Mutating a minibinder against methyl-coenzyme M reductase I operon protein D

The target was methyl-coenzyme M reductase I operon protein D from Methanothermobacter thermautotrophicus.

Target sequence: MDVQIFPHRLLGADTTEKLLNRLEDISGVKRMVIHGQRLPPEDHPDRRIISVKGHEFELQVKTGRVLLEIEDEDTIADIKRVCEDLLPFGYDVTPGKYIRTQKTVTDEIKYGEDLDKVPEELIGLTDQNARLSERATIIKRKKEH

Starting binder sequence: QLERAIRRIRRRIFREIKRQFPELGLDEEDLGPDMLIEIGEVDGRLLVNVYVDGVAAQAWQEPGESIDAYADRLIAKAVARLEAQ

Folding the sequences together gives this model.
């Protein structure tokens, strides 16, 4: 099942890094997708390398929402505890189906001819009038070793 | 249809936020870093996210809610968060 974390403010790099590391420690969290407002190229101060459990990647967005694939509803309580600690300005945690592999009419409107090039994790939420591509950072399932 | 509803929601939200917060200097032709409106469909319901001046507001459309009533409810959420900032 899926859950959306919707913070009541856009998150900078520091809070994003802390949040993702805390969420990765929750055993019921299988996949994380960051979605948000795109940062300008290269020279923006929030465009920096963050580390999540030793994996580094460059943030290209201010985090507007985090989409989680979770094992079951019991995981939601753990997610809310993390959010309560890190998001004092408020947040919503809402179950739903956010991470899909099937195209919709809405996805066709958003992407048009480029729809086949879009990563599957981005399918299902669109901005009809966006002139710039939204970026999502996909953090795949915890590695089992 | 869906495209018209999406354009109507975006325009109404933009115009009203600009009207209430002229100091933000919002420009309809360049909303990039200052304001973003995401409109999608989740579980057969419209979901709209508004990001403006670092605050964020979200709402699902309620059953039977007109496009204008939906946009106004979302505007009210965004305005409340801008004022609390």
């Amino acid at each position: 099942m899926d859950v959306q974390i919707f913070p009541h403010r856009l998150l900078g790099a520091d809070t994003t890094e802390k949040l993702l590391n805390r969420l990765e420690d929750i055993s019921g969290v299988k996949r994380m997708v960051i979605h948000g407002q795109r940062l300008p190229p290269e020279d923006h101060p929030d465009r920096r390398i963050i580390s999540v459990k030793g994996h580094e990647f460059e943030l290209q967005v201010k985090t507007g929402r985090v989409l989680l694939e979770i094992e079951d509803e019991d995981t939601i309580a753990d997610i809310k505890r993390v959010c309560e600690d890190l998001l004092p300005f408020g947040y919503d945690v809402t179950p739903g189906k956010y991470i899909r592999t099937q195209k919709t009419v809405t996805d066709e409107i958003k992407y048009g001819e480029d729809l086949d090039k879009v990563p599957e994790e981005l399918i299902g939420l669109t901005d009809q009038n966006a002139r710039l591509s939204e970026r999502a950072t996909i953090i795949k399932r915890k590695k089992e070793h | 249809q869906l495209e018209r509803a999406i354009r109507r929601i975006r325009r109404r939200i933009f115009r009203e936020i600009k009207r209430q917060f002229p100091e933000l200097g919002l420009d309809e032709e360049d909303l990039g870093p200052d304001m973003l409106i995401e409109i999608g469909e989740v579980d057969g319901r419209l979901l709209v996210n508004v990001y403006v001046d670092g605050v964020a507001a979200q709402a699902w459309q309620e059953p039977g809610e007109s496009i204008d009533a939906y946009a106004d409810r979302l505007i009210a959420k965004a305005v409340a968060r801008l004022e609390a900032q």

All structures and outcomes described here were computed predictions, not laboratory measurements.

The first candidate, W60F in the binder's third strand, was predicted to strengthen binding. Both tryptophan and phenylalanine rested against target Y98, but the binder shifted its position on the target. The smaller ring may have allowed a better fit while preserving an aromatic contact. This candidate became the working design.

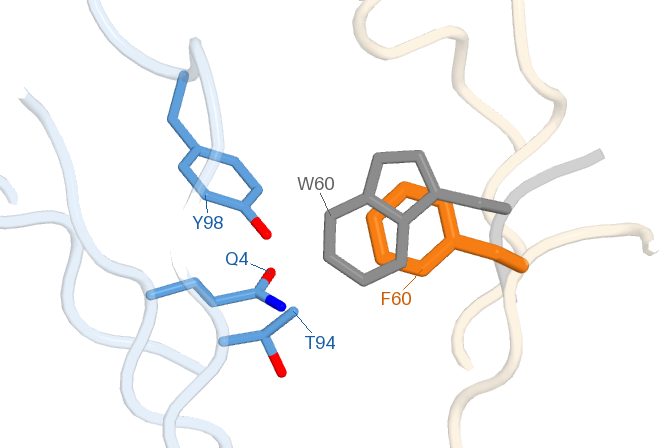
W60F near target Q4, T94 and Y98, with the old side chain in gray, the new one in orange and target residues in blue. Only one of the repeated predictions is pictured each time, with dashes for its possible hydrogen bonds; the description keeps to bonds found in a majority of the models.

Y51F, in the second strand, was predicted to weaken binding and was dropped. Phenylalanine kept the tyrosine's contacts with target F6, L10 and G64 and also reached Q128. Since the ring stayed engaged, the cost may have come from the missing hydroxyl, or from the loss of a backbone hydrogen bond from binder G32 to target Q37.

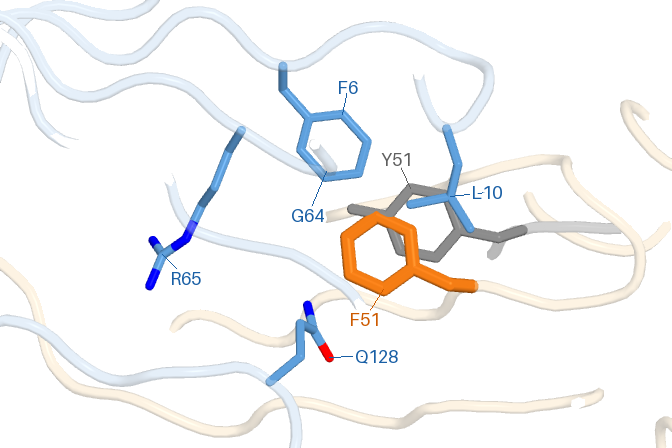
Y51F beside target F6, L10, G64, R65 and Q128.

With E41L, in the first strand, predicted affinity decreased, so glutamate stayed. Both side chains only grazed target T126 and Q128, and leucine also brushed D127. These polar surroundings probably offered a hydrophobic side chain little chance of burial.

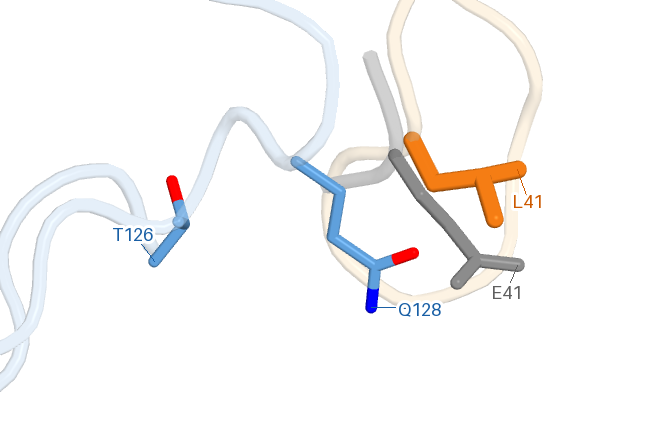
E41L near target T126 and Q128.

Y51E was predicted to be tolerated, with no clear gain, and was not adopted. Glutamate retained contact with target L10 but gave up F6 and G64. New contacts elsewhere, including a salt bridge from binder R10 to target D127, may have compensated. The drastic substitution thus fared better than the conservative Y51F, perhaps because a polar tip mattered here.

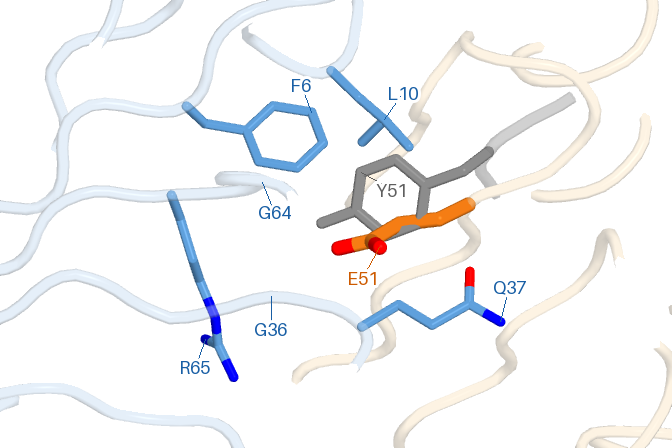
Y51E among target F6, L10, G36, Q37, G64 and R65.

The loop mutation D43Y was predicted to bind far worse and was discarded. Aspartate had formed a hydrogen bond with the backbone of target K97, whereas tyrosine lay against G96 and K97 without that bond. A short carboxylate is well suited to accepting a bond from a backbone amide, and a bulky ring was apparently a poor substitute.

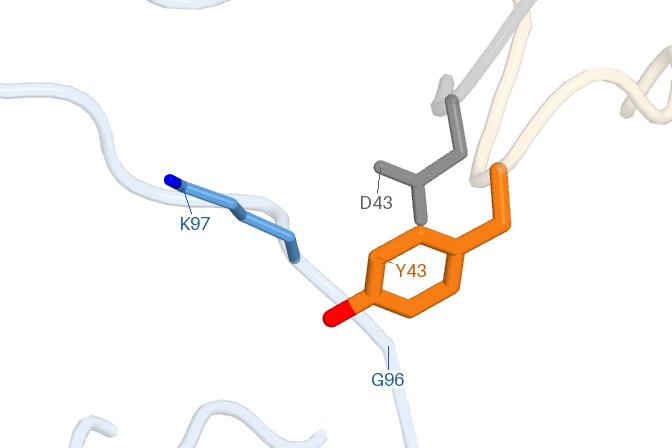
D43Y next to target G96 and K97.

P33Y/M35A left predicted affinity about the same, and neither mutation was kept. Binder P33, in a loop, and M35, in the first strand, had only skimmed target Q37. Tyrosine now leaned on target R38, while alanine remained peripheral. Binder G32 and L36 lost their contacts with target Q37, possibly cancelling any gain.

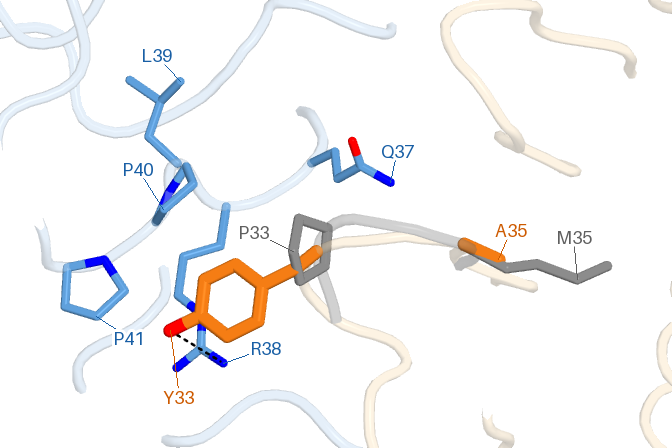
P33Y/M35A near target Q37 through P41, with the old binder overlaid on the new pose.

R81W, in the second helix, was predicted to be severely damaging and was rejected. Arginine had lain against target H8 and hydrogen-bonded to it. The mutant could not be placed reliably on the target, so no contacts could be assigned to the tryptophan.

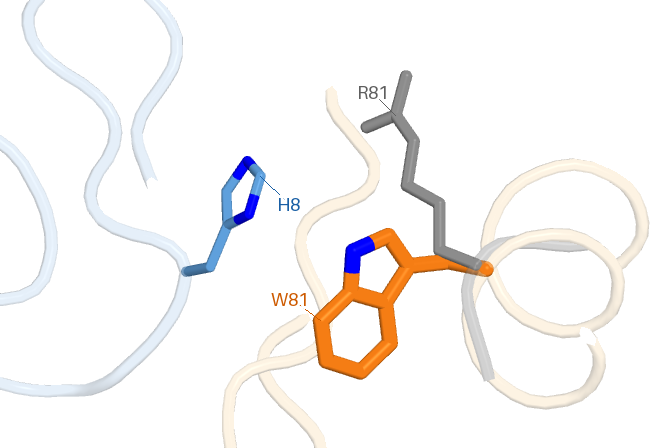
R81W and target H8, with the old binder overlaid on the new pose.

The first-strand pair G40H/E41Q was predicted to weaken binding and was set aside. Glycine had scarcely met target Q128, while histidine formed hydrogen bonds with target R65 and the T126 backbone. Glutamine lost the glutamate's faint contacts, and binder G32 and L36 let go of target Q37. The new bonds may not have repaid these losses, although the two mutations' effects could not be separated.

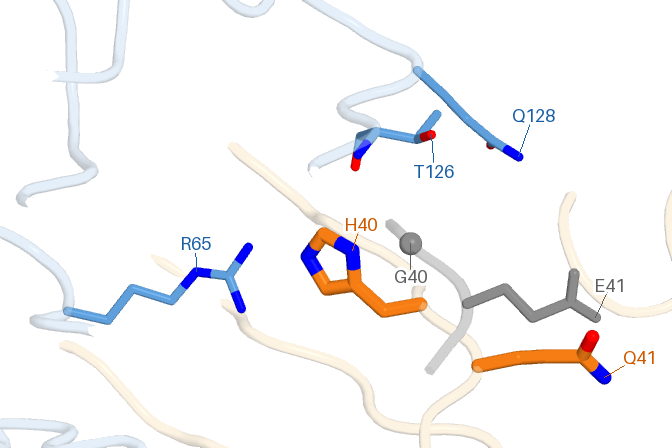
G40H/E41Q beside target R65, T126 and Q128.

L31N/P33Y, in the loop before the first strand, was predicted to be advantageous. The binder shifted, and tyrosine lay along target R38, L39 and P40 while its backbone hydrogen-bonded to Q37, which proline had merely brushed. Position 31 traded a glancing contact with target R131 for one with R38. A broad ring covering this target loop was a plausible source of the gain, but P33Y had brought no benefit alongside M35A, so the credit belonged to the pair. Both mutations joined W60F in the working design.

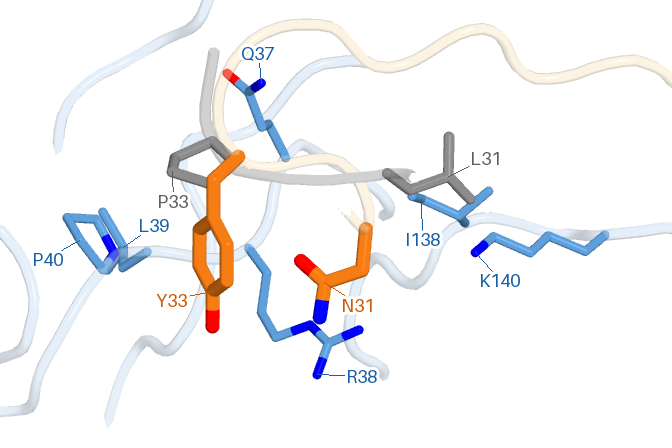
L31N/P33Y near target Q37, R38, L39 and P40, with the old binder overlaid on the new pose.

With N49Y, in the second strand, predicted affinity increased. Asparagine had touched only target F6. Tyrosine reached across target Q4, F6 and R65 and hydrogen-bonded to Q4, suggesting that a ring with a polar tip suited this mixed surface. Hydrogen bonds also appeared from binder Y51 to target R65 and from binder Q58 to target D92. N49Y was carried forward.

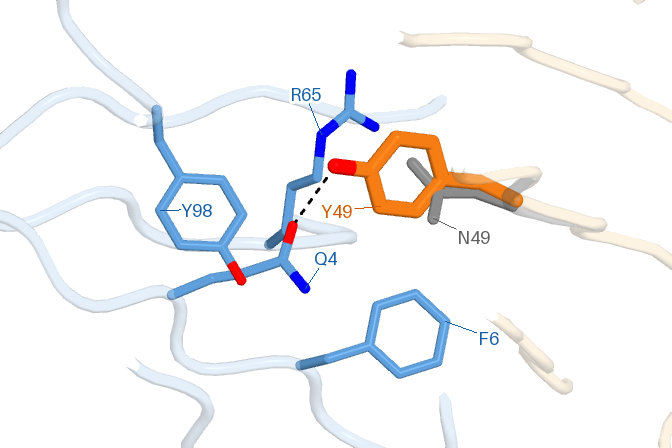
N49Y among target Q4, F6, R65 and Y98, with the old binder overlaid on the new pose.

R81Y was predicted to bind far worse than this working design, and arginine was retained. Tyrosine still touched and hydrogen-bonded to target H8, so the local contacts did not explain the drop. Farther away, binder E38 lost its salt bridge to target R65, and binder Y49 its bond to target Q4. Together with R81W, this suggested a need for arginine's charge or flexible reach.

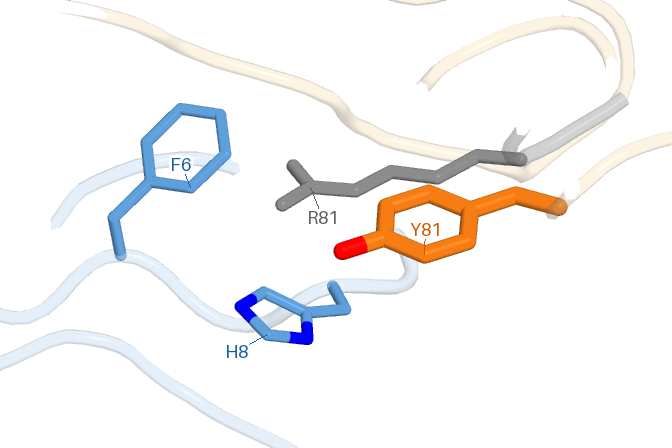
R81Y beside target F6 and H8.

I39V, in the first strand, was predicted to be neutral and was not taken up. Isoleucine's backbone had hydrogen-bonded to target T126, whereas valine only grazed T106. New salt bridges from binder E3 and R7 to target K142 and E144, respectively, may have balanced the loss.

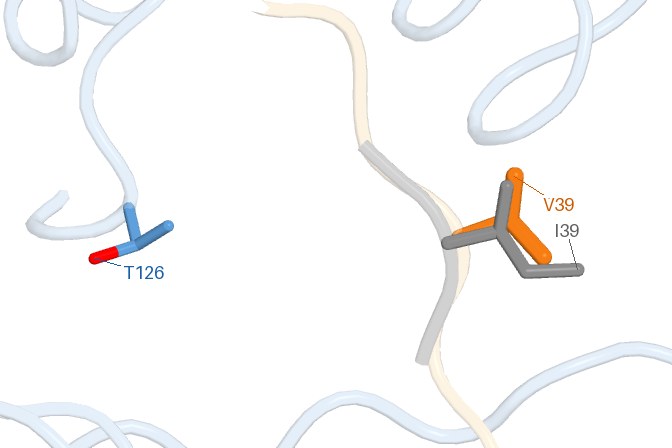
I39V next to target T126.

V42W, in the same strand, sharply decreased predicted affinity and was discarded. Valine had fitted against target G96 and Y98. Tryptophan spread over target K97, Y98, R100, G124 and L125, but binder D43 lost its bond to the target K97 backbone, and binder Y33 left target R38. The large ring probably pushed the binder out of its favorable position.

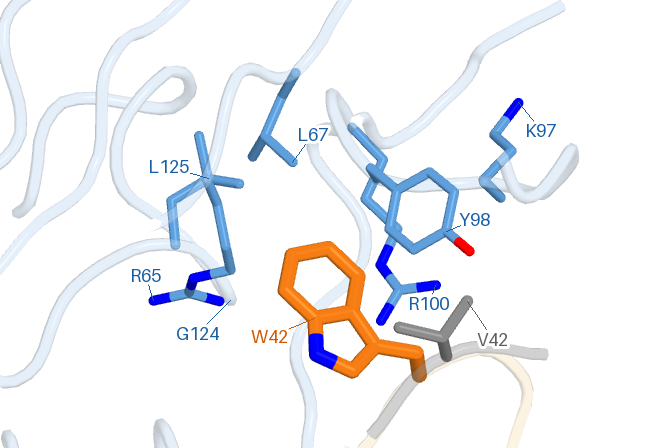
V42W among target K97, Y98, R100, G124 and L125.

The loop mutation N31Q was predicted to bind about equally well, so asparagine stayed. It had made only slight contact with target R38 and N129, and glutamine found no consistent partner. Lengthening an amide side chain at the rim of the interface seemed to matter little.

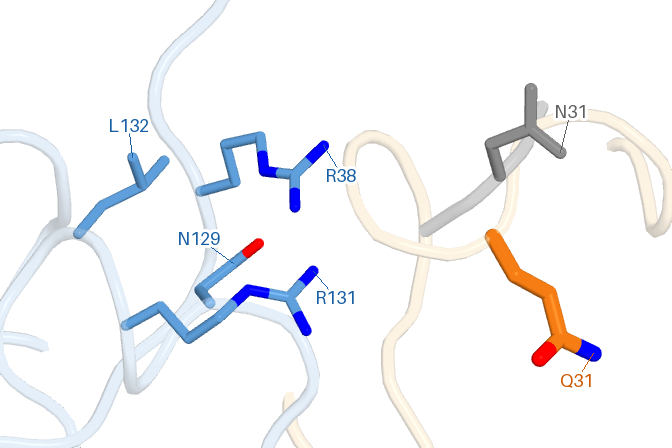
N31Q near target R38, N129, R131 and L132.

I39V/Y49E was predicted to weaken binding, though with some doubt, and was not kept. Glutamate formed a salt bridge with target R65 but gave up the tyrosine's contacts with Q4 and F6. Meanwhile, binder E38 and Y51 lost their own bonds to target R65, and position 39 again lost its bonds to target T126. Because I39V alone had been tolerated, Y49E was the likelier cause.

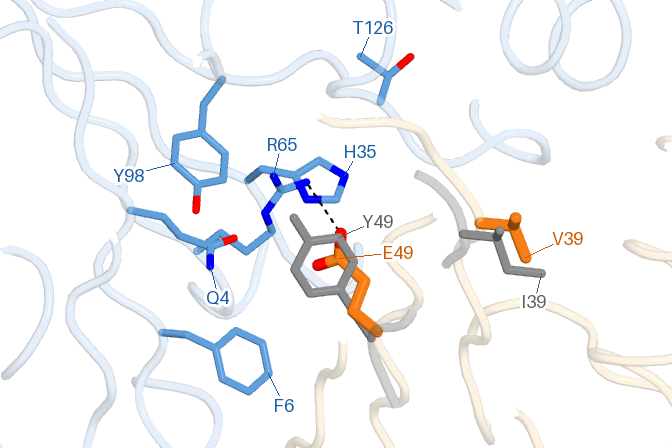
I39V/Y49E with target Q4, F6, H35, R65, Y98 and T126.

E38N, in the first strand, left predicted affinity essentially unchanged and was not adopted. Glutamate had paired with target R65 but also sat near the like-charged D127. In a shifted complex, asparagine instead hydrogen-bonded to target E134 and the R131 backbone. Removing the charge presumably gave up an attraction and a repulsion together.

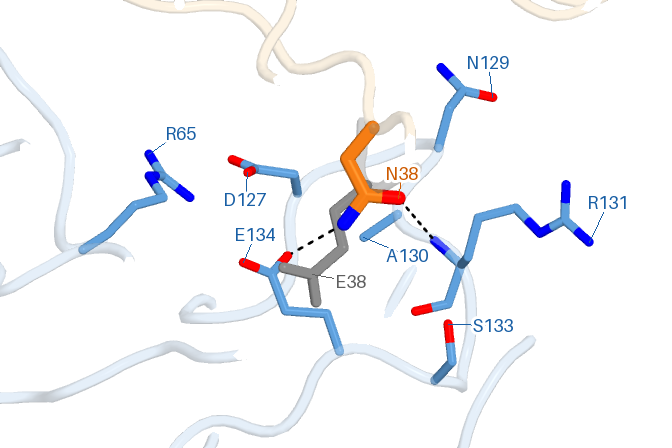
E38N near target R65, D127, A130, R131 and E134.

The best design overall carried L31N/P33Y/N49Y/W60F. Its interface was modelled with confidence, and it was predicted to bind far better than the starting binder.

Final binder sequence: QLERAIRRIRRRIFREIKRQFPELGLDEEDNGYDMLIEIGEVDGRLLVYVYVDGVAAQAFQEPGESIDAYADRLIAKAVARLEAQ

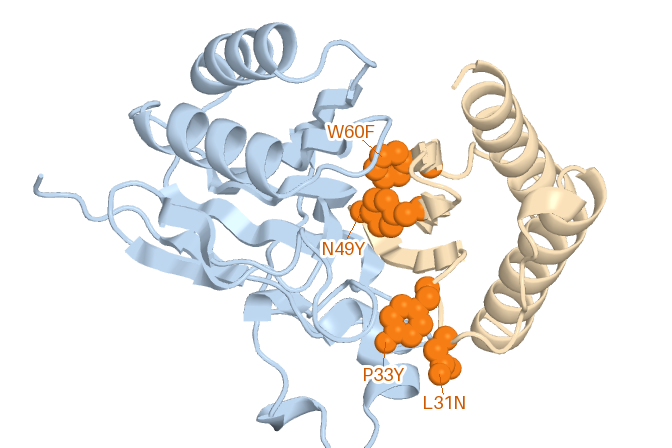
The final complex, with the target in pale blue, the binder in pale orange and the side chains that differ from the start as orange spheres.

The predictions favored a binder whose strands covered the surface around target F6 with both packing and hydrogen bonds. That meant tyrosine at binder position 49, reaching target Q4, and tyrosine at 51, reaching target R65, although glutamate at 51 was tolerated in an earlier design. Phenylalanine was preferred to tryptophan at 60, where it finally rested on target T94. Binder N31 and Y33 were favored as a pair, with the ring lying along target R38 to P40.

The predictions also favored keeping a compact valine at binder position 42, an aspartate at 43 to bond with the target K97 backbone, and an arginine at 81 against target H8. Large aromatic residues at these three positions were the clearest things to avoid. Y51F, E41L and G40H/E41Q carried smaller predicted costs, while positions 31, 38 and 39 accepted modest changes. Added contacts tended to help when the established ones survived alongside them.